Interviewer: A lysine stands on a loop beside a hydrophobic patch of sheet in Vps29, vacuolar protein sorting-associated protein 29, here from Schizosaccharomyces.

The target reads: MLVLVIGDFHIPNRSPKLSEKFRQLLVPGKINQIICLGNLTSPSIYDYLKHVCADLKLVRGAYDIENKSPIAGKLILGSFKVAYTSGHLIVPQDSPEALSILAREMDADIVLYGNTHKFSAFELDNCFFVNPGSATGAPTVSAANDDTKITPSFVLMDVQGAVLILYVYRIFDGEVRVEKMQYRKPE

The starting minibinder, of 66 residues, reads: GPRYSYYDHISLILIMREIRRFLRENRPELLDEIEELFDRELPEDFDEFEEVGRRLERILDELKAQ

Predicted complex (target, then binder):
């Protein structure tokens, strides 16, 4: 099962559009499911994602004012119990301890979270944590006037039973680069 | 958009999934070897996707012909 994990677009307020390089990849008929971690914030981005894949699981980000989606969700992918959230309620932000507590509270093997606009993937306490970063490389509130460039990114999860193959798509200097990682559910 | 049909990075993933499915059903002893091949063939640069895609499809066709 091939699952797109994507979020933190912030269109149009922080980024004008999704890169054409990513739009050329994200076409109908290839992806089985989308998990969108919110912060669209344009209805046109919702419509675009539904066009790419009708099976769209959406959670509400901090800046999705008219979004009526839940704050968090849970589903089963292969042998994995997957929790997904925008991450704006995780305090301290991006805390591995806070994420591990959330994983235990939701009885999750995988936690998908966002809000930091930075890709991250790590294992802690027999759980795997994935942040797809910002699809548009949108600036964060704390970095709005910072010279640091945020890298556009999303992930694809190829779930095969108890094995997750993670493909990380990033844009560096106008070029798409892809990294592959693997996670096997602990026995 | 431009013609890239079967041979963007996601197309490669789809071909690899088909090869894995065939091997699981018919030649499961080759699964470890095919994963090593996939790791070698996955390009870091998107310029080579058509060449890699055609090679992967040839591998699938040759496996099915046996």
């Amino acid at each position: 099962m091939l699952v797109l994990v994507i979020g933190d677009f912030h269109i149009p307020n922080r980024s004008p559009k999704l890169s054409e390089k990513f739009r050329q990849l994200l076409v109908p008929g290839k992806i089985n499911q989308i998990i969108c971690l919110g912060n669209l914030t344009s209805p046109s981005i919702y419509d675009y994602l539904k066009h790419v894949c009708a099976d769209l699981k959406l959670v509400r980000g901090a800046y999705d004012i008219e979004n009526k989606s839940p704050i968090a969700g849970k589903l089963i992918l292969g042998s994995f119990k997957v929790a997904y959230t925008s991450g704006h309620l995780i305090v301290p932000q991006d805390s591995p301890e806070a994420l591990s507590i959330l994983a235990r509270e939701m009885d999750a093997d995988i936690v998908l979270y966002g809000n930091t606009h930075k890709f991250s993937a790590f294992e802690l306490d027999n759980c795997f944590f994935v942040n797809p970063g910002s699809a548009t490389g949108a600036p964060t509130v704390s970095a709005a006037n910072d010279d640091t460039k945020i890298t556009p990114s999303f992930v694809l999860m190829d779930v095969q039973g108890a094995v997750l193959i993670l493909y990380v798509y990033r844009i560096f200097d106008g070029e798409v680069r892809v990294e592959k990682m693997q996670y096997r559910k602990p026995e | 958009g431009p013609r890239y049909s079967y041979y963007d990075h996601i197309s490669l993933i789809l071909i690899m999934r088909e090869i894995r499915r065939f091997l699981r059903e018919n030649r499961p002893e080759l699964l470890d070897e095919i994963e090593e091949l996939f790791d070698r063939e996955l390009p870091e640069d998107f310029d080579e996707f058509e060449e890699v895609g055609r090679r992967l499809e040839r591998i699938l066709d040759e496996l099915k012909a046996q």

How do they meet?

Designer: Every structure and effect here is computed and judged at the interface, and none is measured. That lysine is target K30. The binder's second helix runs past it and across the sheet toward target D158, while its third helix reaches target K180. Each step is compared with the reference, the best design so far.

Interviewer: What's D8E+L14D in the binder likely to do to binding?

Designer: Likely diminish it. Loop residue D8 forms a salt bridge with target K30, and L14, in the second helix, rests against that lysine. The variant has no reliable placement. Extra acid near a lysine sounds attractive, but losing leucine's nonpolar surface may cost more.

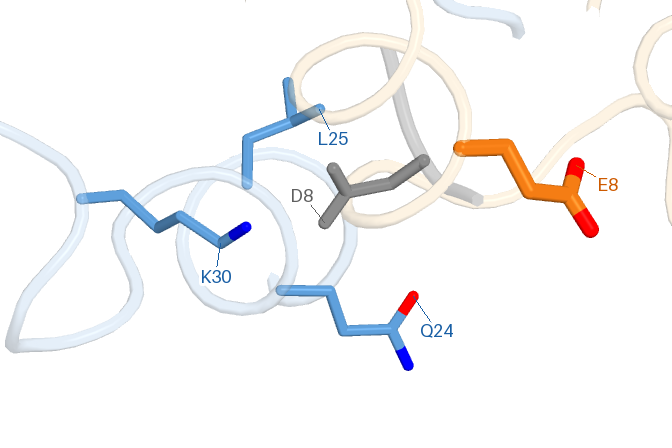
D8E near target L25 and K30, with the old side chain gray, the new one orange and target residues blue. Each close-up shows one of several predicted models, with close polar atoms joined by dashes; a bond that most other predictions lack is treated as absent in the text.

Interviewer: Your best estimate for P2E+R20E: stronger, weaker or preserved binding?

Designer: Preserved, by this estimate, so the reference stays. Position 2 has no lasting target contact either way. In the second helix, R20 pairs with target D158 but sits near the positive K180; glutamate only grazes target Q160. Lost attraction and relieved repulsion may offset each other.

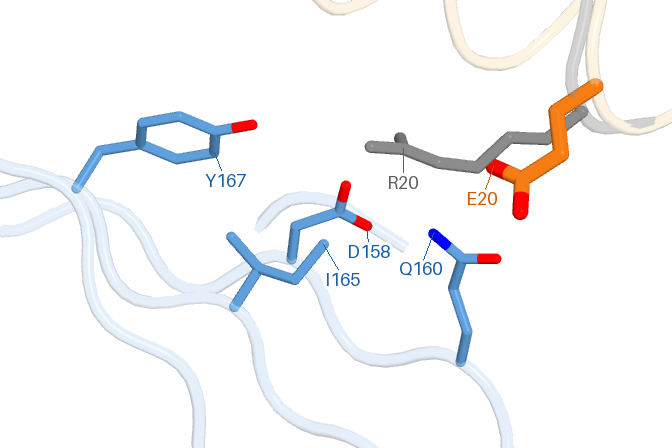
R20E near target D158, Q160, I165 and Y167.

Interviewer: How would you characterise the impact of D39N+L42I on the bound state?

Designer: It's essentially unaltered in the prediction, and neither change is kept. Both lie in the third helix. The salt bridge from D39 to target K180 becomes a hydrogen bond, and position 42 loses only faint contacts. A neutral partner seems to suffice for K180.

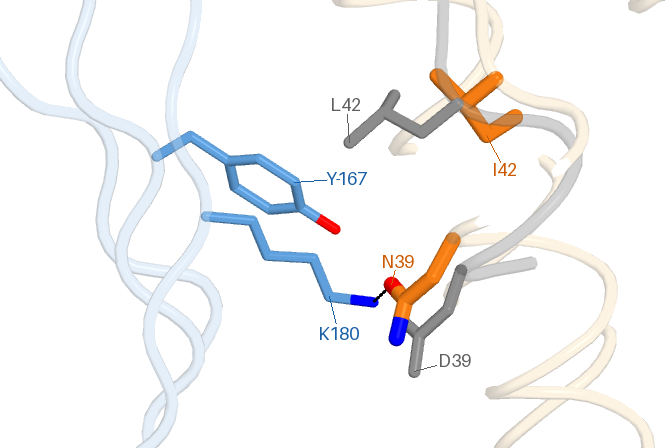
D39N+L42I beside target Y167 and K180.

Interviewer: What's I10M+D39E likely to do?

Designer: Likely weaken binding. I10, in the second helix, nestles against target L25, K30 and L156, while D39 pairs with K180. Both replacements keep their chemical character but reach further, which may spoil the fit. No dependable pose emerges to show which matters.

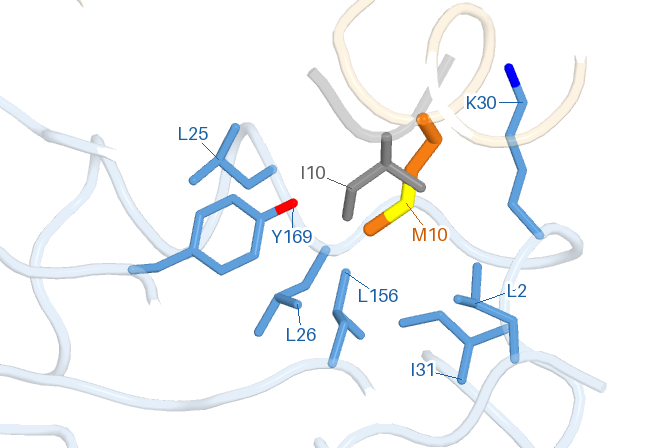
I10M among target L25, K30, I31 and L156.

Interviewer: Does D8Y+H9L strengthen, weaken or preserve binding?

Designer: Weakens it greatly, by this estimate. H9, in the second helix, lies against target Y167, Y169 and V178 and hydrogen-bonds to Y169. Leucine cannot make that bond, nor can tyrosine replace D8's salt bridge. The binder finds no convincing position.

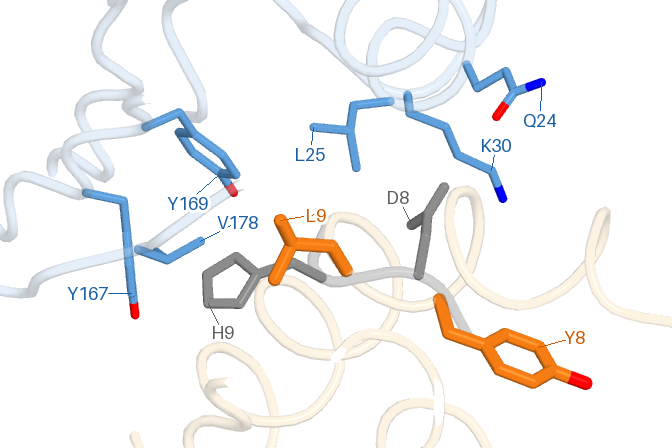
D8Y+H9L near target L25, K30, Y167 and Y169.

Interviewer: And the impact of D8W+H9I on the bound state?

Designer: It's predicted to be strongly destabilised, again without a trustworthy pose. The same polar links to target K30 and Y169 are given up. I infer that hydrophobic bulk is a poor substitute across this pair of positions.

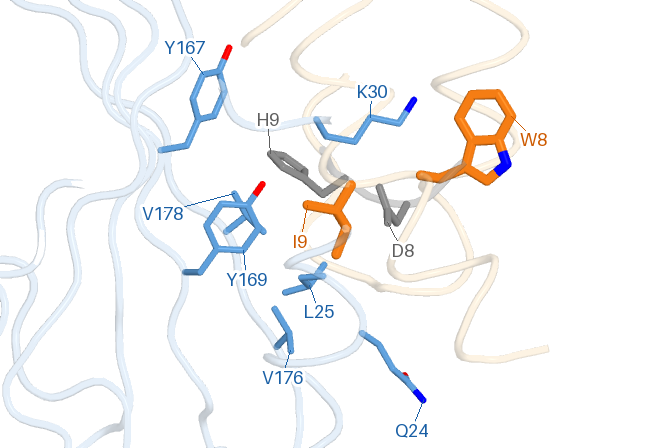
D8W+H9I near target L25, K30, Y169 and V178.

Interviewer: What's R20K+P43K likely to do to binding?

Designer: Likely enhance it, and this becomes the reference. K20 gives up the salt bridge, merely brushing target D158, Q160 and I165, but also escapes the like charge of K180. Position 43, in the third helix, has no regular target contact. Replacing proline might steady that helix, though neither change is isolated.

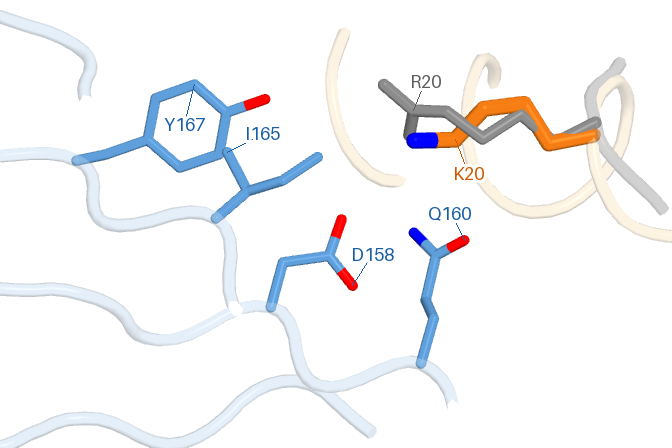
R20K near target D158, Q160, I165 and Y167.

Interviewer: What's your estimate for K20R+E51R?

Designer: Binding strengthens, by this estimate, and both carry forward. The restored arginine lies against target I165 and hydrogen-bonds to Y167, despite nearby K180. Position 51, in the fourth helix, stays off the interface. This reference differs from the start only by P43K+E51R, so the net benefit appears indirect.

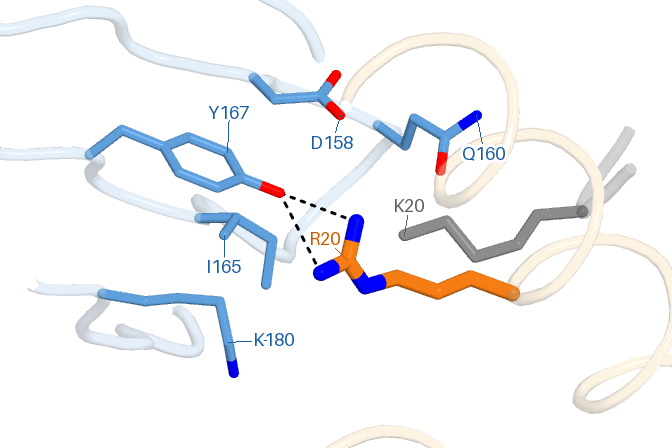
K20R near target I165, Y167 and K180.

Interviewer: How does S11F+R17E affect the bound state?

Designer: It's destabilised in the model. Both sit in the second helix. Phenylalanine loses S11's hydrogen bond to target K30, and E17 puts a negative charge beside target D158, where arginine makes a salt bridge. New contacts from the binder's N-terminal end apparently don't compensate.

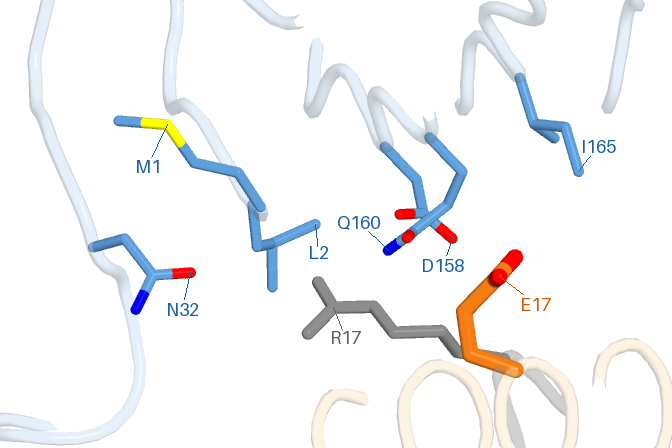
R17E near target D158 and Q160.

Interviewer: What's R17K+E35F likely to do?

Designer: Likely diminish binding sharply, with no credible pose. Lysine keeps the charge facing target D158 but lacks arginine's broad hydrogen-bonding head. Phenylalanine removes the salt bridge between third-helix E35 and target K180. Either could be responsible.

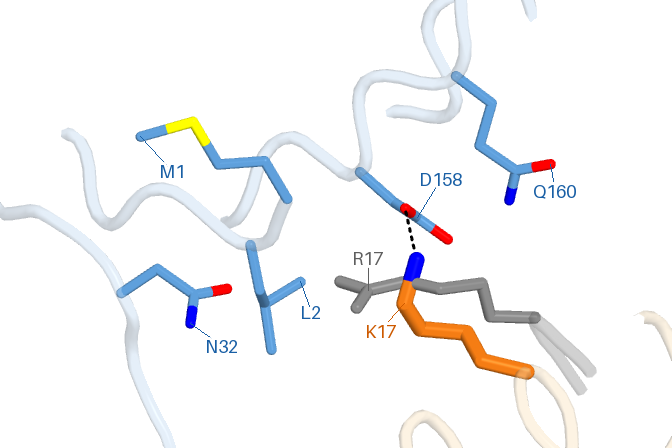
R17K near target M1, D158 and Q160.

Interviewer: Does I10L+D39T strengthen, weaken or preserve binding?

Designer: Strengthens, by this estimate, giving a new reference. In the outgoing reference, I10 touches target L2 and K30; leucine settles against V27, K30 and I31, so its branching may suit that loop better. T39 trades the salt bridge to target K180 for a hydrogen bond. Binder L14, R17 and R24 also gain contacts, and the credit belongs to the pair.

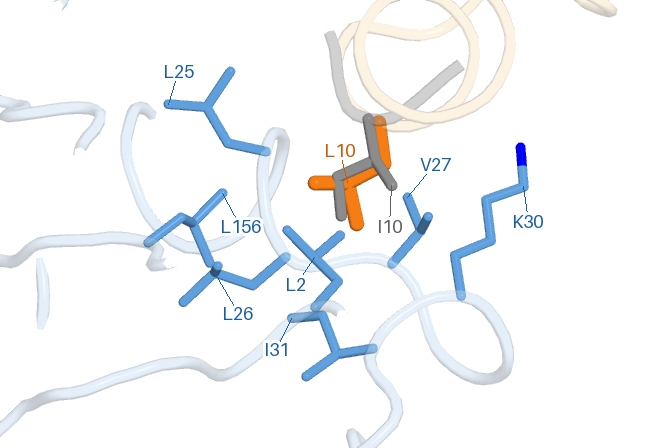
I10L among target L2, V27, K30 and I31.

Interviewer: How would you characterise the bound state with R17V+F46L?

Designer: Severely destabilised, the prediction says. Valine still touches target D158, and there is a backbone hydrogen bond with Q160, but the salt bridge is gone. Loop residue F46 covers target L25, V176 and V178, whereas leucine holds no contact there, probably for lack of reach.

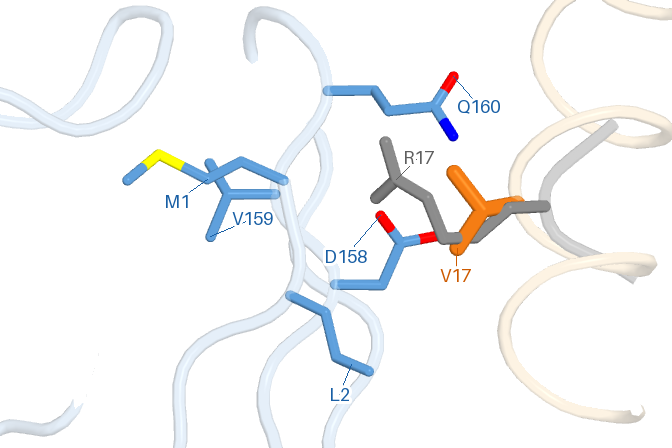
R17V near target D158 and Q160.

Interviewer: What's E35F+F46L likely to do to binding?

Designer: Likely reduce it a great deal. The salt bridge to target K180 and the ring over the hydrophobic patch both go, leaving the placement uncertain. Each change has already appeared in another strongly unfavorable pair, so their costs can't be separated.

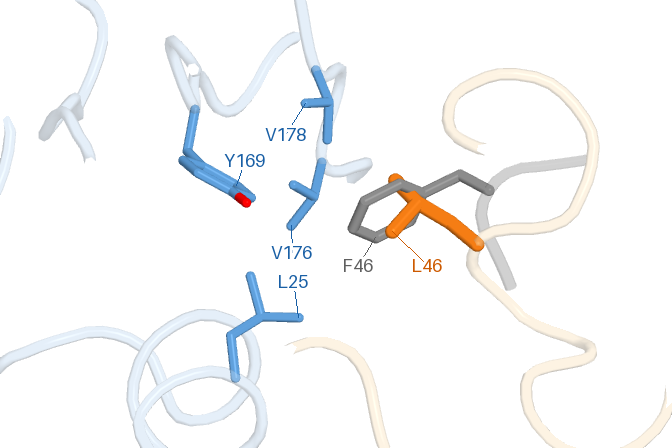
F46L beside target L25, Y169, V176 and V178.

Interviewer: Your best estimate for D8R+L10D?

Designer: Much weaker binding, by this estimate. Arginine replaces the acidic partner of target K30 with a like charge, and aspartate puts a charge where leucine meets target V27 and I31. Both are plausible penalties, though there is no settled pose to inspect.

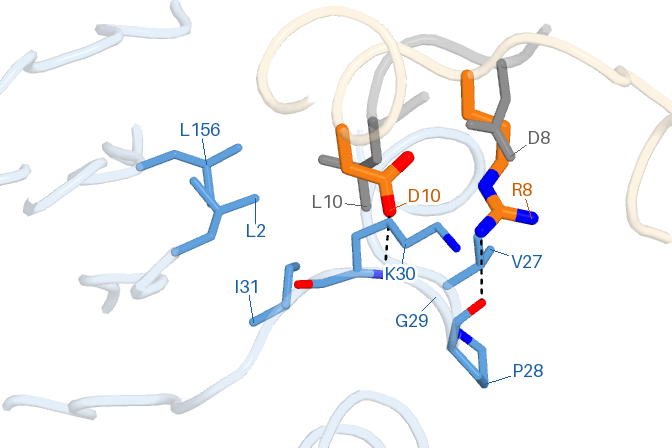
D8R+L10D near target V27, K30 and I31.

Interviewer: What impact does R24S+F38Q have on the bound state?

Designer: It's heavily destabilised, as modelled. R24, in the second helix, hydrogen-bonds to target Q160 and leans on V163; serine reaches neither. F38, in the third, lies against target Y167 and K180, while glutamine only skims K180. Binder T39 also loses its hydrogen bond, suggesting this whole side loosens.

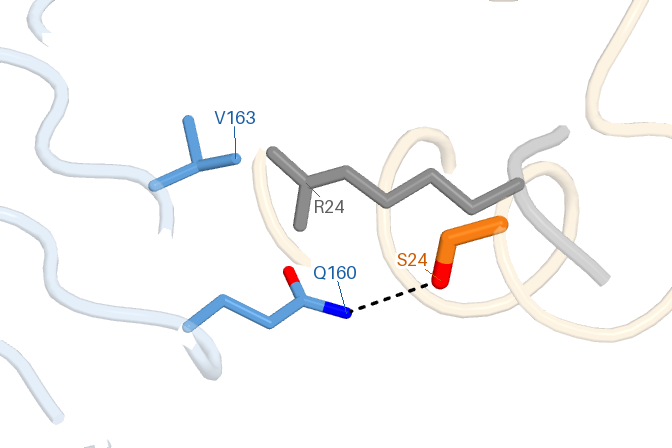
R24S near target Q160 and V163.

Interviewer: What's L10Y+T39Q likely to do to binding?

Designer: Likely diminish it, so the reference stands. Tyrosine keeps leucine's neighbours, adds target L2 and L25, and hydrogen-bonds to the L25 backbone. Q39 bonds to the backbone of target K180. But binder D8 and S11 lose their polar links to K30, perhaps because the larger ring displaces them. Touching more of the target needn't mean fitting better.

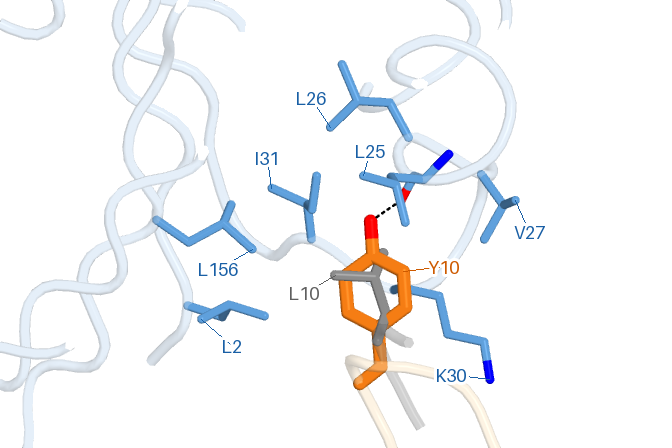
L10Y among target L2, L25, V27, K30 and I31.

Interviewer: Which design is best overall?

Designer: The one carrying I10L+D39T+P43K+E51R. It has a confidently modelled interface and is predicted to bind far better than the start.

Its sequence is: GPRYSYYDHLSLILIMREIRRFLRENRPELLDEIEELFTRELKEDFDEFERVGRRLERILDELKAQ

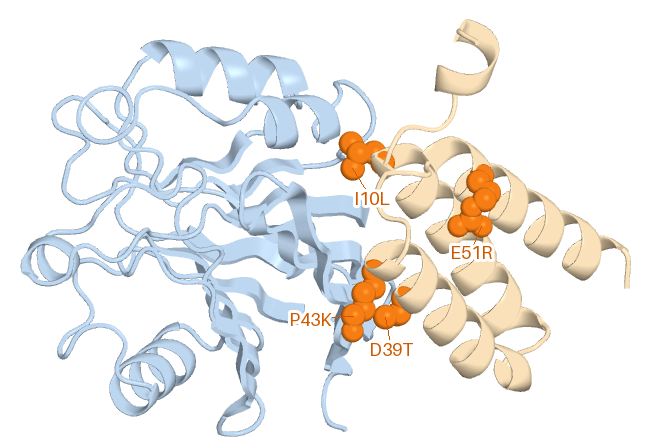
The final complex, with the target pale blue, the binder pale orange and side chains that differ from the start as orange spheres.

Interviewer: So what does this target want from a binder?

Designer: The changes come in pairs, so single-position preferences are inferences. Around target K30, the predictions favor the binder's acidic D8, small polar S11 and nonpolar L14, with leucine at 10 tucked against the loop. Over the sheet they favor H9 bonding to target Y169, hydrophobic I13 and L42, and aromatic F38 and F46.

Toward target D158 and Q160, they favor arginines at binder positions 17 and 24, while 20 is more tolerant. Target K180 suits an acid at binder 35 and a short hydrogen-bonding residue at 39. Away from the interface, K43 and R51 are favored together.

They argue against hydrophobic replacements at 8 and 9, a charge or extra bulk at 10, an acid at 17, longer side chains at 39, and giving up either phenylalanine ring.